# Designing a nanobody against a CopC domain-containing protein

The starting design is a nanobody that lies across several strands and a neighboring loop of a CopC domain-containing protein from Alphaproteobacteria. Nothing here has been tested at the bench: all structures and outcomes are computed.

Target sequence: MRLITFALLVLAATSTGALAHSKAEQTTPANEATVASVDVIEMRFDDPMRVTAISMTGPDGDVAIARETGMDAVTEFRALPPAGLPDGAYTVDWRGLSSDGHPMQGTFGFTIAD

Starting design: QVQLVESGGGLVQAGGSLRLSCAASGSISNILVMGWYRQAPGKQRELVAAITSEGMTMYADSVKGRFTISRGNAKNTVYLQMNSLSVEDTAVYYCAALKDEPDPDTGEIIWRAYWGQGTQVTVSS

Modelled complex:
């Protein structure tokens, strides 16, 4: 049993999860997770999604992230944050289009504590 | 709060071209995506082409290389140049504009779509 694994178990703040209304099945980091570092932002969708915009904010304001995923409809979206993100709370907001024109959006949050 | 007016539809022979135009008016600040959807009889509405406020474009696979979306100088107008038309392109074409708006009840920012009334494109063989 590692002392680090105990810190990961104290991550669920359900109040931030109440803002998510997307159809994303999974995110990386998971919504309301506490993690030591973030190498990638991932979102998985039940149905193909065109992510038309994504933004991240952290303790120092807006965080530039670089899309690996282009503008095609995908079930798995990936973007890369910069190295060395400071400790603190982060929020990811995204906007999308379903293939039949329904506007889609979502948000998730996580904490970096190293 | 956003009005969209399409023009340029009509009847064209297979292999021909049409250019659709769409102008947005009203509360047009924060329109972040404009584009075109189409619906053929008995089919679901589908994306044809869209362009972001930053100039990134997206196309359905069925139209790549034949259709080109562009934005006018005023940025509240989009055009769809449709080349090499075939009978399968026959549909009502709808202009769409997508923007962020505050929900009047909750204050949350809602990603919302506005639609034009549609313009018929008919491709004859």
């Amino acid at each position: 049993m590692r002392l680090i694994t105990f810190a990961l178990l104290v991550l669920a703040a359900t109040s931030t999860g109440a803002l998510a209304h997307s159809k994303a099945e999974q995110t990386t980091p998971a919504n309301e997770a506490t993690v030591a570092s973030v190498d990638v932002i991932e979102m998985r969708f039940d149905d193909p999604m065109r992510v038309t915009a994504i933004s991240m904010t952290g303790p120092d304001g807006d965080v530039a992230i670089a899309r690996e995923t282009g503008m095609d409809a995908v079930t798995e979206f990936r973007a890369l944050p910069p190295a060395g993100l400071p400790d603190g709370a982060y929020t990811v907001d995204w906007r999308g289009l379903s293939s039949d024109g329904h506007p889609m959006q979502g948000t998730f949050g996580f904490t970096i504590a190293d | 709060q956003v009005q969209l007016v399409e023009s340029g539809g009509g009847l064209v022979q297979a292999g021909g071209s049409l250019r659709l135009s769409c102008a947005a008016s009203g509360s047009i600040s924060n329109i972040l995506v404009m584009g075109w959807y189409r619906q053929a009889p008995g089919k679901q509405r589908e994306l044809v082409a869209a362009i972001t406020s930053e100039g990134m474009t997206m196309y359905a696979d069925s139209v790549k290389g034949r259709f080109t979306i562009s934005r006018g100088n005023a940025k509240n107008t989009v055009y769809l140049q449709m080349n090499s038309l075939s009978v399968e392109d026959t549909a009502v074409y709808y202009c769409a504009a997508l923007k962020d708006e505050p929900d009047p009840d909750t204050g949350e920012i809602i990603w919302r779509a506005y639609w034009g009334q549609g313009t018929q494109v008919t491709v004859s063989s």

Numbering runs sequentially along each chain and follows no antibody scheme. The binder's CDR3 covers target Arg95 to Leu97 and Pro103 to Gln105, while CDR1 and CDR2 meet target Thr52 and Met71. Framework residues Tyr37, Leu47 and Lys64 reach target Gly101, Arg50 and Asp72, respectively. Each trial changes the best binder so far, called the parent.

## Trial 1: Leu98Asp, Asp100Gly, Ile110Phe

In CDR3, Leu98 rests on target Leu97 and Pro103, Asp100 forms a salt bridge with target Arg95, and Ile110 grazes target Gln105. Predicted affinity falls sharply, and the parent stays. No reliable pose emerges. Putting charge against a nonpolar patch and removing the salt bridge could both contribute.

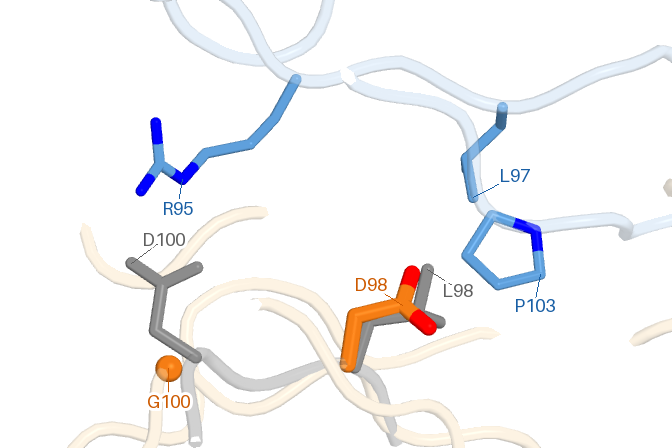
Leu98Asp and Asp100Gly, laid onto the parent's pose near target Arg95, Leu97 and Pro103, with old side chains gray, new ones orange and target residues blue. These views use one predicted model apiece and draw its polar contacts as dashes; a bond that most other predictions lack is treated as absent in the text.

## Trial 2: Leu98Met, Trp111Asp, Arg112Ile

Trp111 lies against target Arg95, Pro103, Met104 and Gln105 and hydrogen-bonds to the target's Gly96 backbone. Leu98 touches target Leu97 and Pro103; Arg112 has no stable partner. The changes are predicted to be severely damaging. The binder cannot be placed confidently, perhaps because aspartate cannot replace the broad aromatic surface.

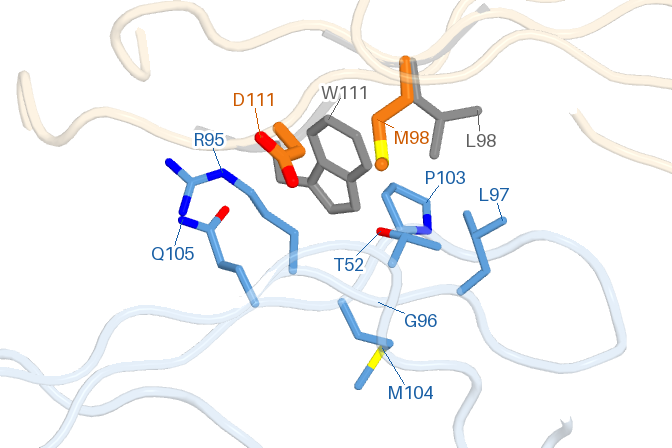
Trp111Asp and Leu98Met on the parent's pose, near target Arg95, Leu97 and Pro103.

## Trial 3: Met58Asn

Met58, in CDR2, sits against target Thr52 and Met71. The asparagine variant is predicted to bind more tightly and becomes the parent.

Asn58 still touches target Met71 and adds a hydrogen bond to target Arg50, suggesting that a small amide suits this partly polar site. The pose shifts, bringing binder Thr52 against target Thr52 and Met71, while Lys64 loses its salt bridge to target Asp72 and CDR3 gives up some packing.

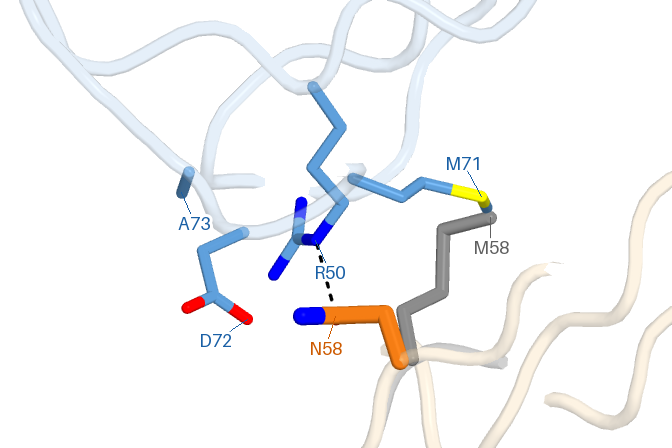
Met58Asn near target Arg50 and Met71, with the old binder laid onto the new pose.

## Trial 4: Met56Ile, Pro104Asp, Glu108Met

CDR2's Met56 leans on target Arg67 and Met71, whereas binder Pro104 and Glu108 make no lasting contact. Computed binding goes down steeply, leaving no dependable pose. Branched isoleucine may fit the target loop poorly, or losing proline may loosen CDR3.

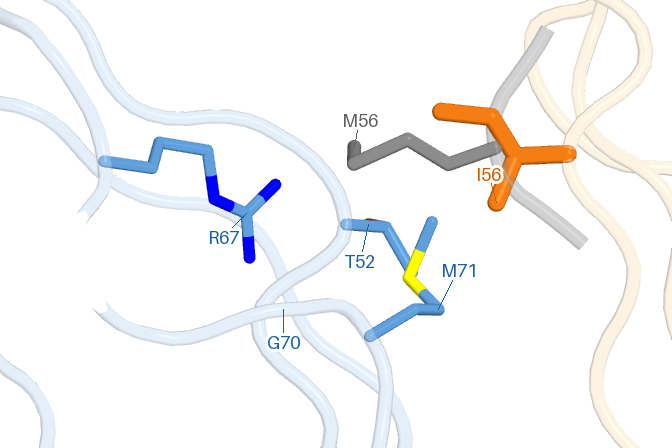
Met56Ile beside target Arg67, Gly70 and Met71.

## Trial 5: Thr57Val, Asn58Tyr, Asp103Leu, Trp111Gln

Thr57 brushes target Met71, Asn58 bonds to target Arg50, and Trp111 covers the strands around target Arg95; binder Asp103 has no steady contact. The variant is inferior by the score. In a shifted pose, Tyr58 retains the hydrogen bond, but Gln111 packs only against target Arg95. Lost aromatic coverage is a likely cost.

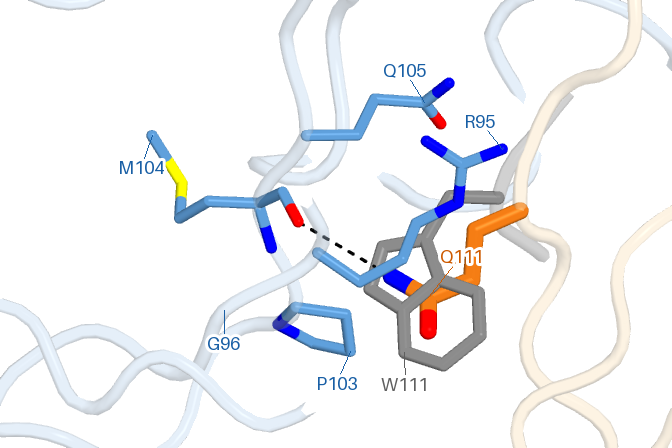
Trp111Gln near target Arg95 and Met104, with the old binder on the new pose.

## Trial 6: Asp103Arg, Trp111Ser, Arg112Ile

Of these CDR3 residues, only Trp111 steadily engages the target, around Arg95 and Pro103. The variant is predicted to bind far more weakly. The pose moves, and Ser111 keeps just its backbone hydrogen bond to target Gln105, which apparently cannot compensate for the missing ring.

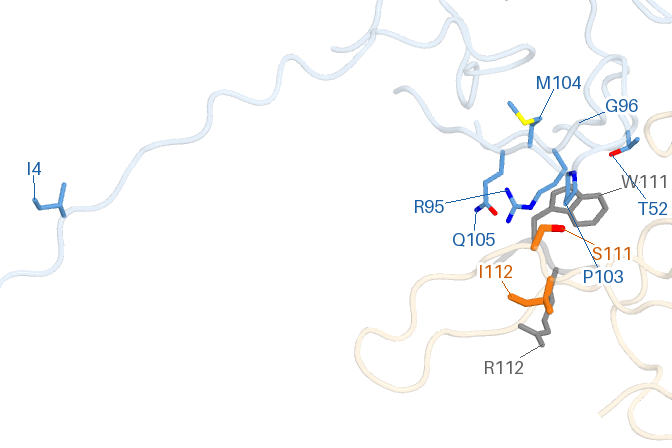
Trp111Ser and Arg112Ile with target Arg95, Pro103 and Gln105.

## Trial 7: Asn58Val, Leu98Met, Tyr114Ile

Asn58 bonds to target Arg50, Leu98 meets target Pro103, and binder Tyr114 lacks a regular partner. Predicted affinity falls a long way. Val58 cannot make the side-chain hydrogen bond, Met98 moves onto target Leu97, and the displaced binder loses Tyr37's bond to target Gly101. Any of these could matter.

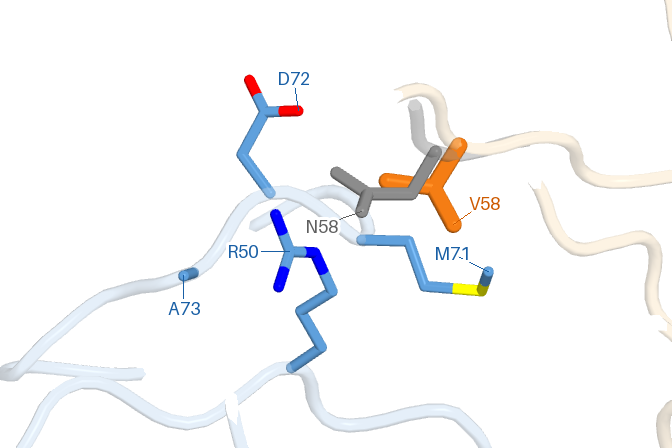
Asn58Val beside target Arg50 and Met71.

## Trial 8: Val33Phe, Asn58Met, Asp100Glu, Ile109Trp

CDR1's Val33 contacts target Thr52, Asn58 and Asp100 pair with target Arg50 and Arg95, and Ile109 skims target Phe6, Arg95 and Gln105. This set is predicted to be highly damaging. No trustworthy pose results; added bulk may crowd the interface, and methionine forfeits the amide's hydrogen bond.

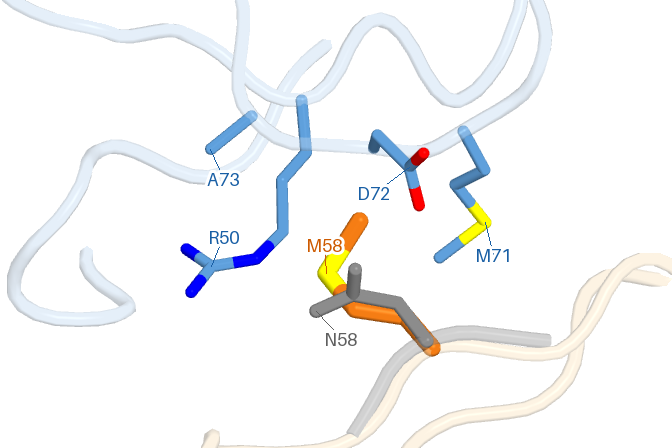
Asn58Met on the parent's pose, near target Arg50 and Met71.

## Trial 9: Glu101Val, Pro104Trp, Ile109Met, Trp111Phe

Binder Glu101 and Pro104 have no stable contacts, Ile109 lightly touches the target, and Trp111 spans target Arg95 and Pro103 to Gln105. Computed binding goes up, and all four changes carry forward.

Phe111 keeps packing against target Arg95, Pro103 and Gln105, and Met109 makes a backbone hydrogen bond to that glutamine. Val101 and Trp104 remain unengaged. A smaller aromatic ring seems sufficient, although no single change can be credited.

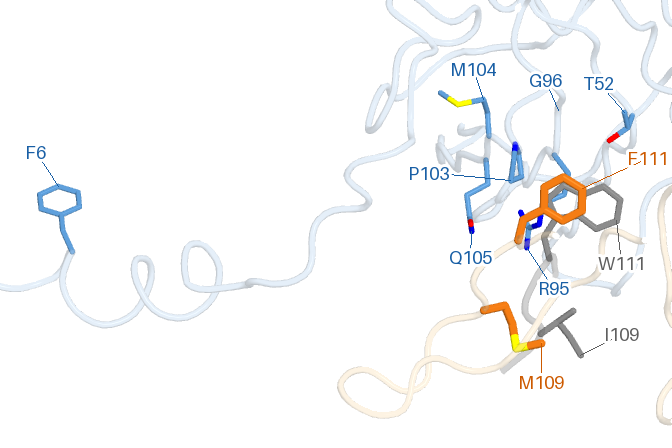
Trp111Phe and Ile109Met with target Arg95, Pro103 and Gln105.

## Trial 10: Leu98Ile

Leu98, which rests on target Pro103, becomes its isomer. The result is far inferior by the score and has no convincing pose. Since size and hydrophobicity hardly differ, branching nearer the backbone probably disturbs the fit or the shape of CDR3.

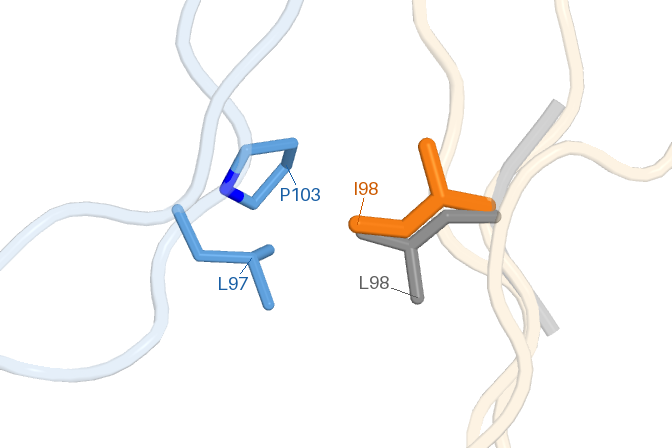
Leu98Ile on the parent's pose, beside target Leu97 and Pro103.

## Trial 11: Leu32Trp, Met109Gln, Phe111Gln, Ala113Leu

Leu32 and Ala113 graze target Arg95 and Pro103, respectively. Phe111 packs against both, and Met109 bonds to target Gln105. Predicted affinity falls heavily. The placement is uncertain, but losing the ring is again a plausible cause.

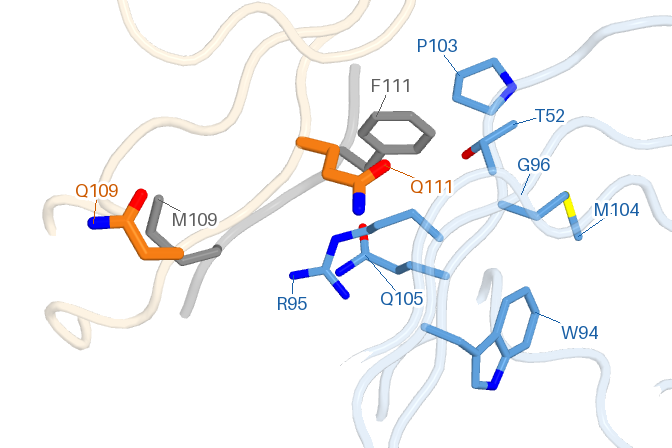
Phe111Gln and Met109Gln on the parent's pose, near target Arg95 and Gln105.

## Trial 12: Leu32Lys, Thr52Ala, Phe111His

Binder Thr52 touches target Thr52 and Met71, while Leu32 brushes target Arg95 and Phe111 lies against it. Much weaker binding is predicted, without a settled pose. Lysine may repel the arginine, alanine offers less surface, and histidine may be too polar.

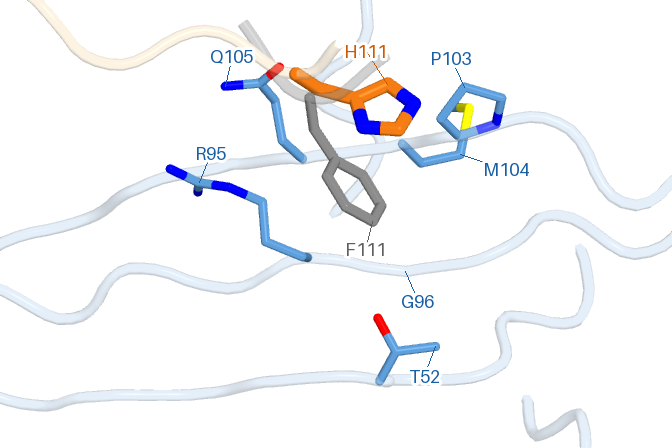
Phe111His on the parent's pose, near target Arg95 and Pro103.

## Trial 13: Leu32Glu, Thr52Asn, Met109Ile

Leu32 skims target Arg95, binder Thr52 meets target Thr52 and Met71, and Met109 bonds to target Gln105. The combination is predicted to be advantageous and becomes the parent.

Glu32 now rests on target Ala53, Asn52 hydrogen-bonds to the target's Thr52 backbone, and Met56 also reaches target Gly70. Ile109 preserves the backbone bond. The new hydrogen bond may help, as may a negative charge near the target's arginines, but their effects are not separated.

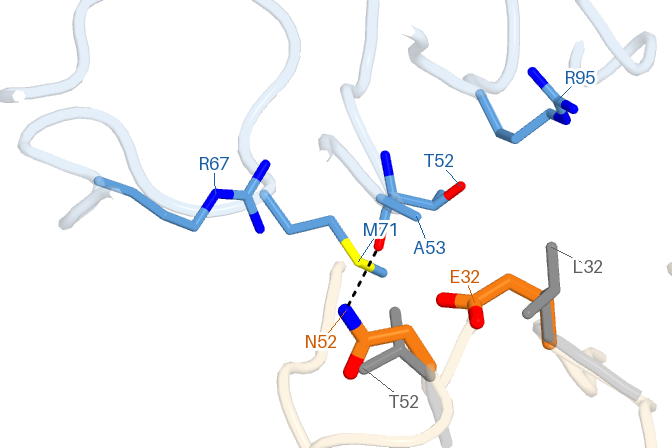
Thr52Asn and Leu32Glu with target Thr52, Ala53 and Met71.

## Trial 14: Ile110Asp

Ile110 makes only glancing contact with target Gln105. Aspartate is predicted to be tolerated, with essentially no difference, so the parent stays. Asp110 is just as peripheral, which probably explains why a charge is acceptable.

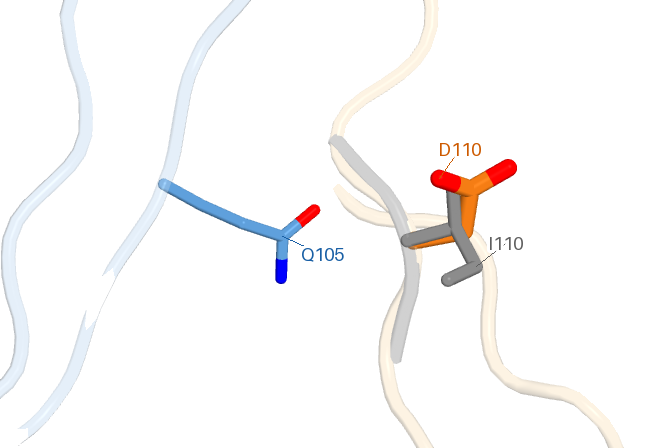
Ile110Asp beside target Gln105.

## Trial 15: Thr57Val, Leu98Phe, Phe111Pro

Thr57 grazes target Met71, Leu98 and Phe111 share target Pro103, and Phe111's backbone bonds to target Gln105. Computed binding goes down greatly. Phe98 and Pro111 still pack against the target, but that backbone bond disappears, as does Asn58's bond to target Met71. Proline's lack of a backbone NH is a likely factor.

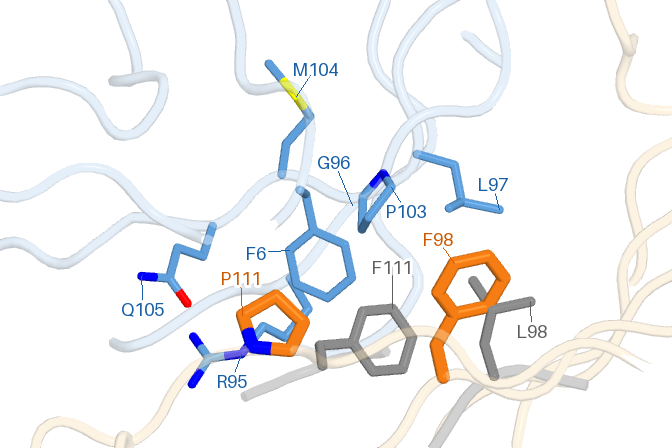
Phe111Pro and Leu98Phe with target Leu97, Pro103 and Gln105.

## Trial 16: Asn52Glu

Asn52 bonds to the target's Thr52 backbone and touches target Met71. With glutamate, the design is predicted to bind much more weakly. Glu52 keeps the packing but loses the bond, and Glu32 leaves target Ala53. The site probably favors a hydrogen-bond donor, which a carboxylate lacks.

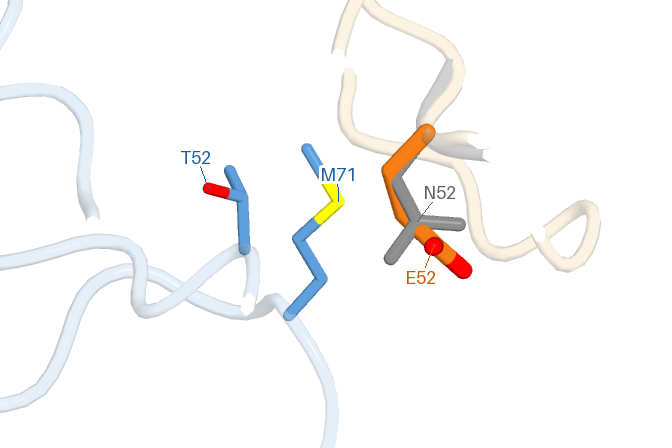
Asn52Glu near target Thr52 and Met71, with the old binder on the new pose.

## Trial 17: Glu32Leu, Asn52Thr, Asn58Met

These changes restore starting residues. Glu32 touches target Ala53, Asn52 bonds to target Thr52, and Asn58 by now bonds to target Arg50, Asp72 and the Met71 backbone. Predicted affinity falls. The pose shifts and Lys64 regains its salt bridge to target Asp72, seemingly too little to replace the asparagines' hydrogen bonds.

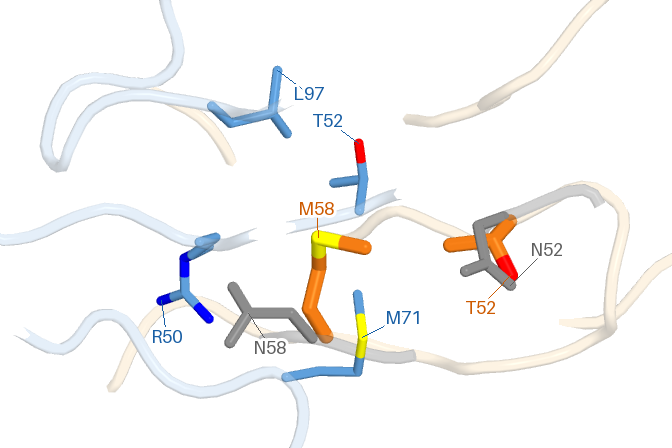
Asn58Met and Asn52Thr near target Arg50, Thr52 and Met71, with the old binder on the new pose.

## Trial 18: Asn52Glu, Asn58Arg, Phe111Gln, Ala113Met

Both asparagines hydrogen-bond around target Met71, while Phe111 covers target Pro103 and Ala113 just reaches it. The variant is greatly inferior by the score and cannot be positioned reliably. Asn52Glu was already costly alone, and Arg58 may also repel target Arg50.

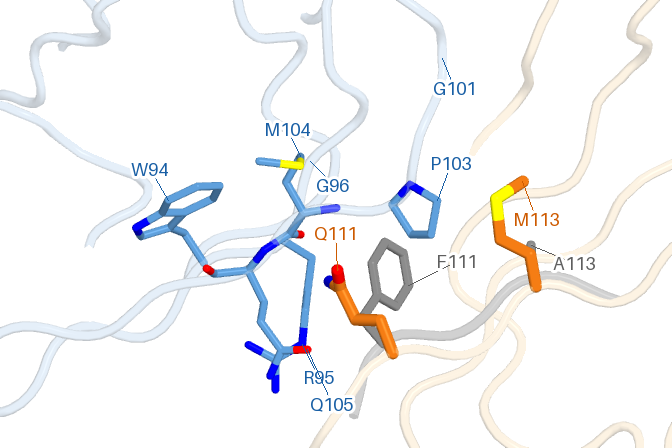
Phe111Gln and Ala113Met on the parent's pose, near target Arg95 and Pro103.

## The resulting design

The best design comes from trial 13 and is predicted to bind far more tightly than the start, with a confidently modelled interface. It carries Leu32Glu, Thr52Asn, Met58Asn, Glu101Val, Pro104Trp and Trp111Phe; position 109 is back to isoleucine.

Final design: QVQLVESGGGLVQAGGSLRLSCAASGSISNIEVMGWYRQAPGKQRELVAAINSEGMTNYADSVKGRFTISRGNAKNTVYLQMNSLSVEDTAVYYCAALKDVPDWDTGEIIFRAYWGQGTQVTVSS

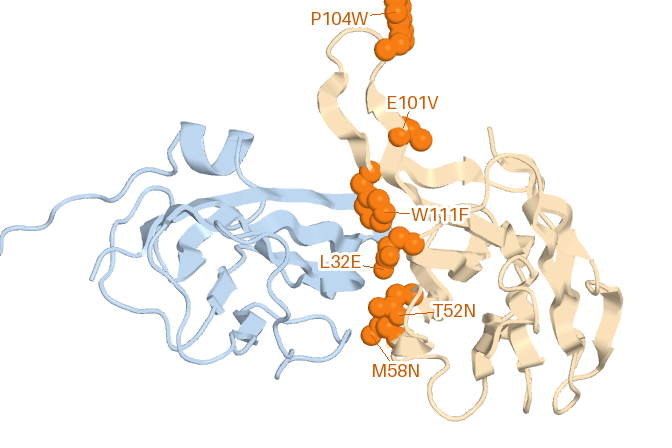
The final complex, with the target pale blue, the binder pale orange and side chains that differ from the start as orange spheres.

## What this target wants from a binder

In CDR2, the predictions favor short, neutral amides: Asn58 for target Arg50, Met71 and Asp72, and Asn52 for the target's Thr52 backbone. Single changes support both. In CDR3, they favor phenylalanine or tryptophan at 111 over target Arg95 and Pro103, leucine at 98, and backbones at 109 and 111 that can hydrogen-bond to target Gln105.

Binder Glu32, Val33, Tyr37, Leu47 and Met56 add packing, and Asp100 pairs with target Arg95, though none is tested alone. Peripheral position 110 accepts aspartate.

The clearest things to avoid are isoleucine at 98 and glutamate at 52. Every variant with a polar residue or proline at 111 also fares worse, although always alongside other changes.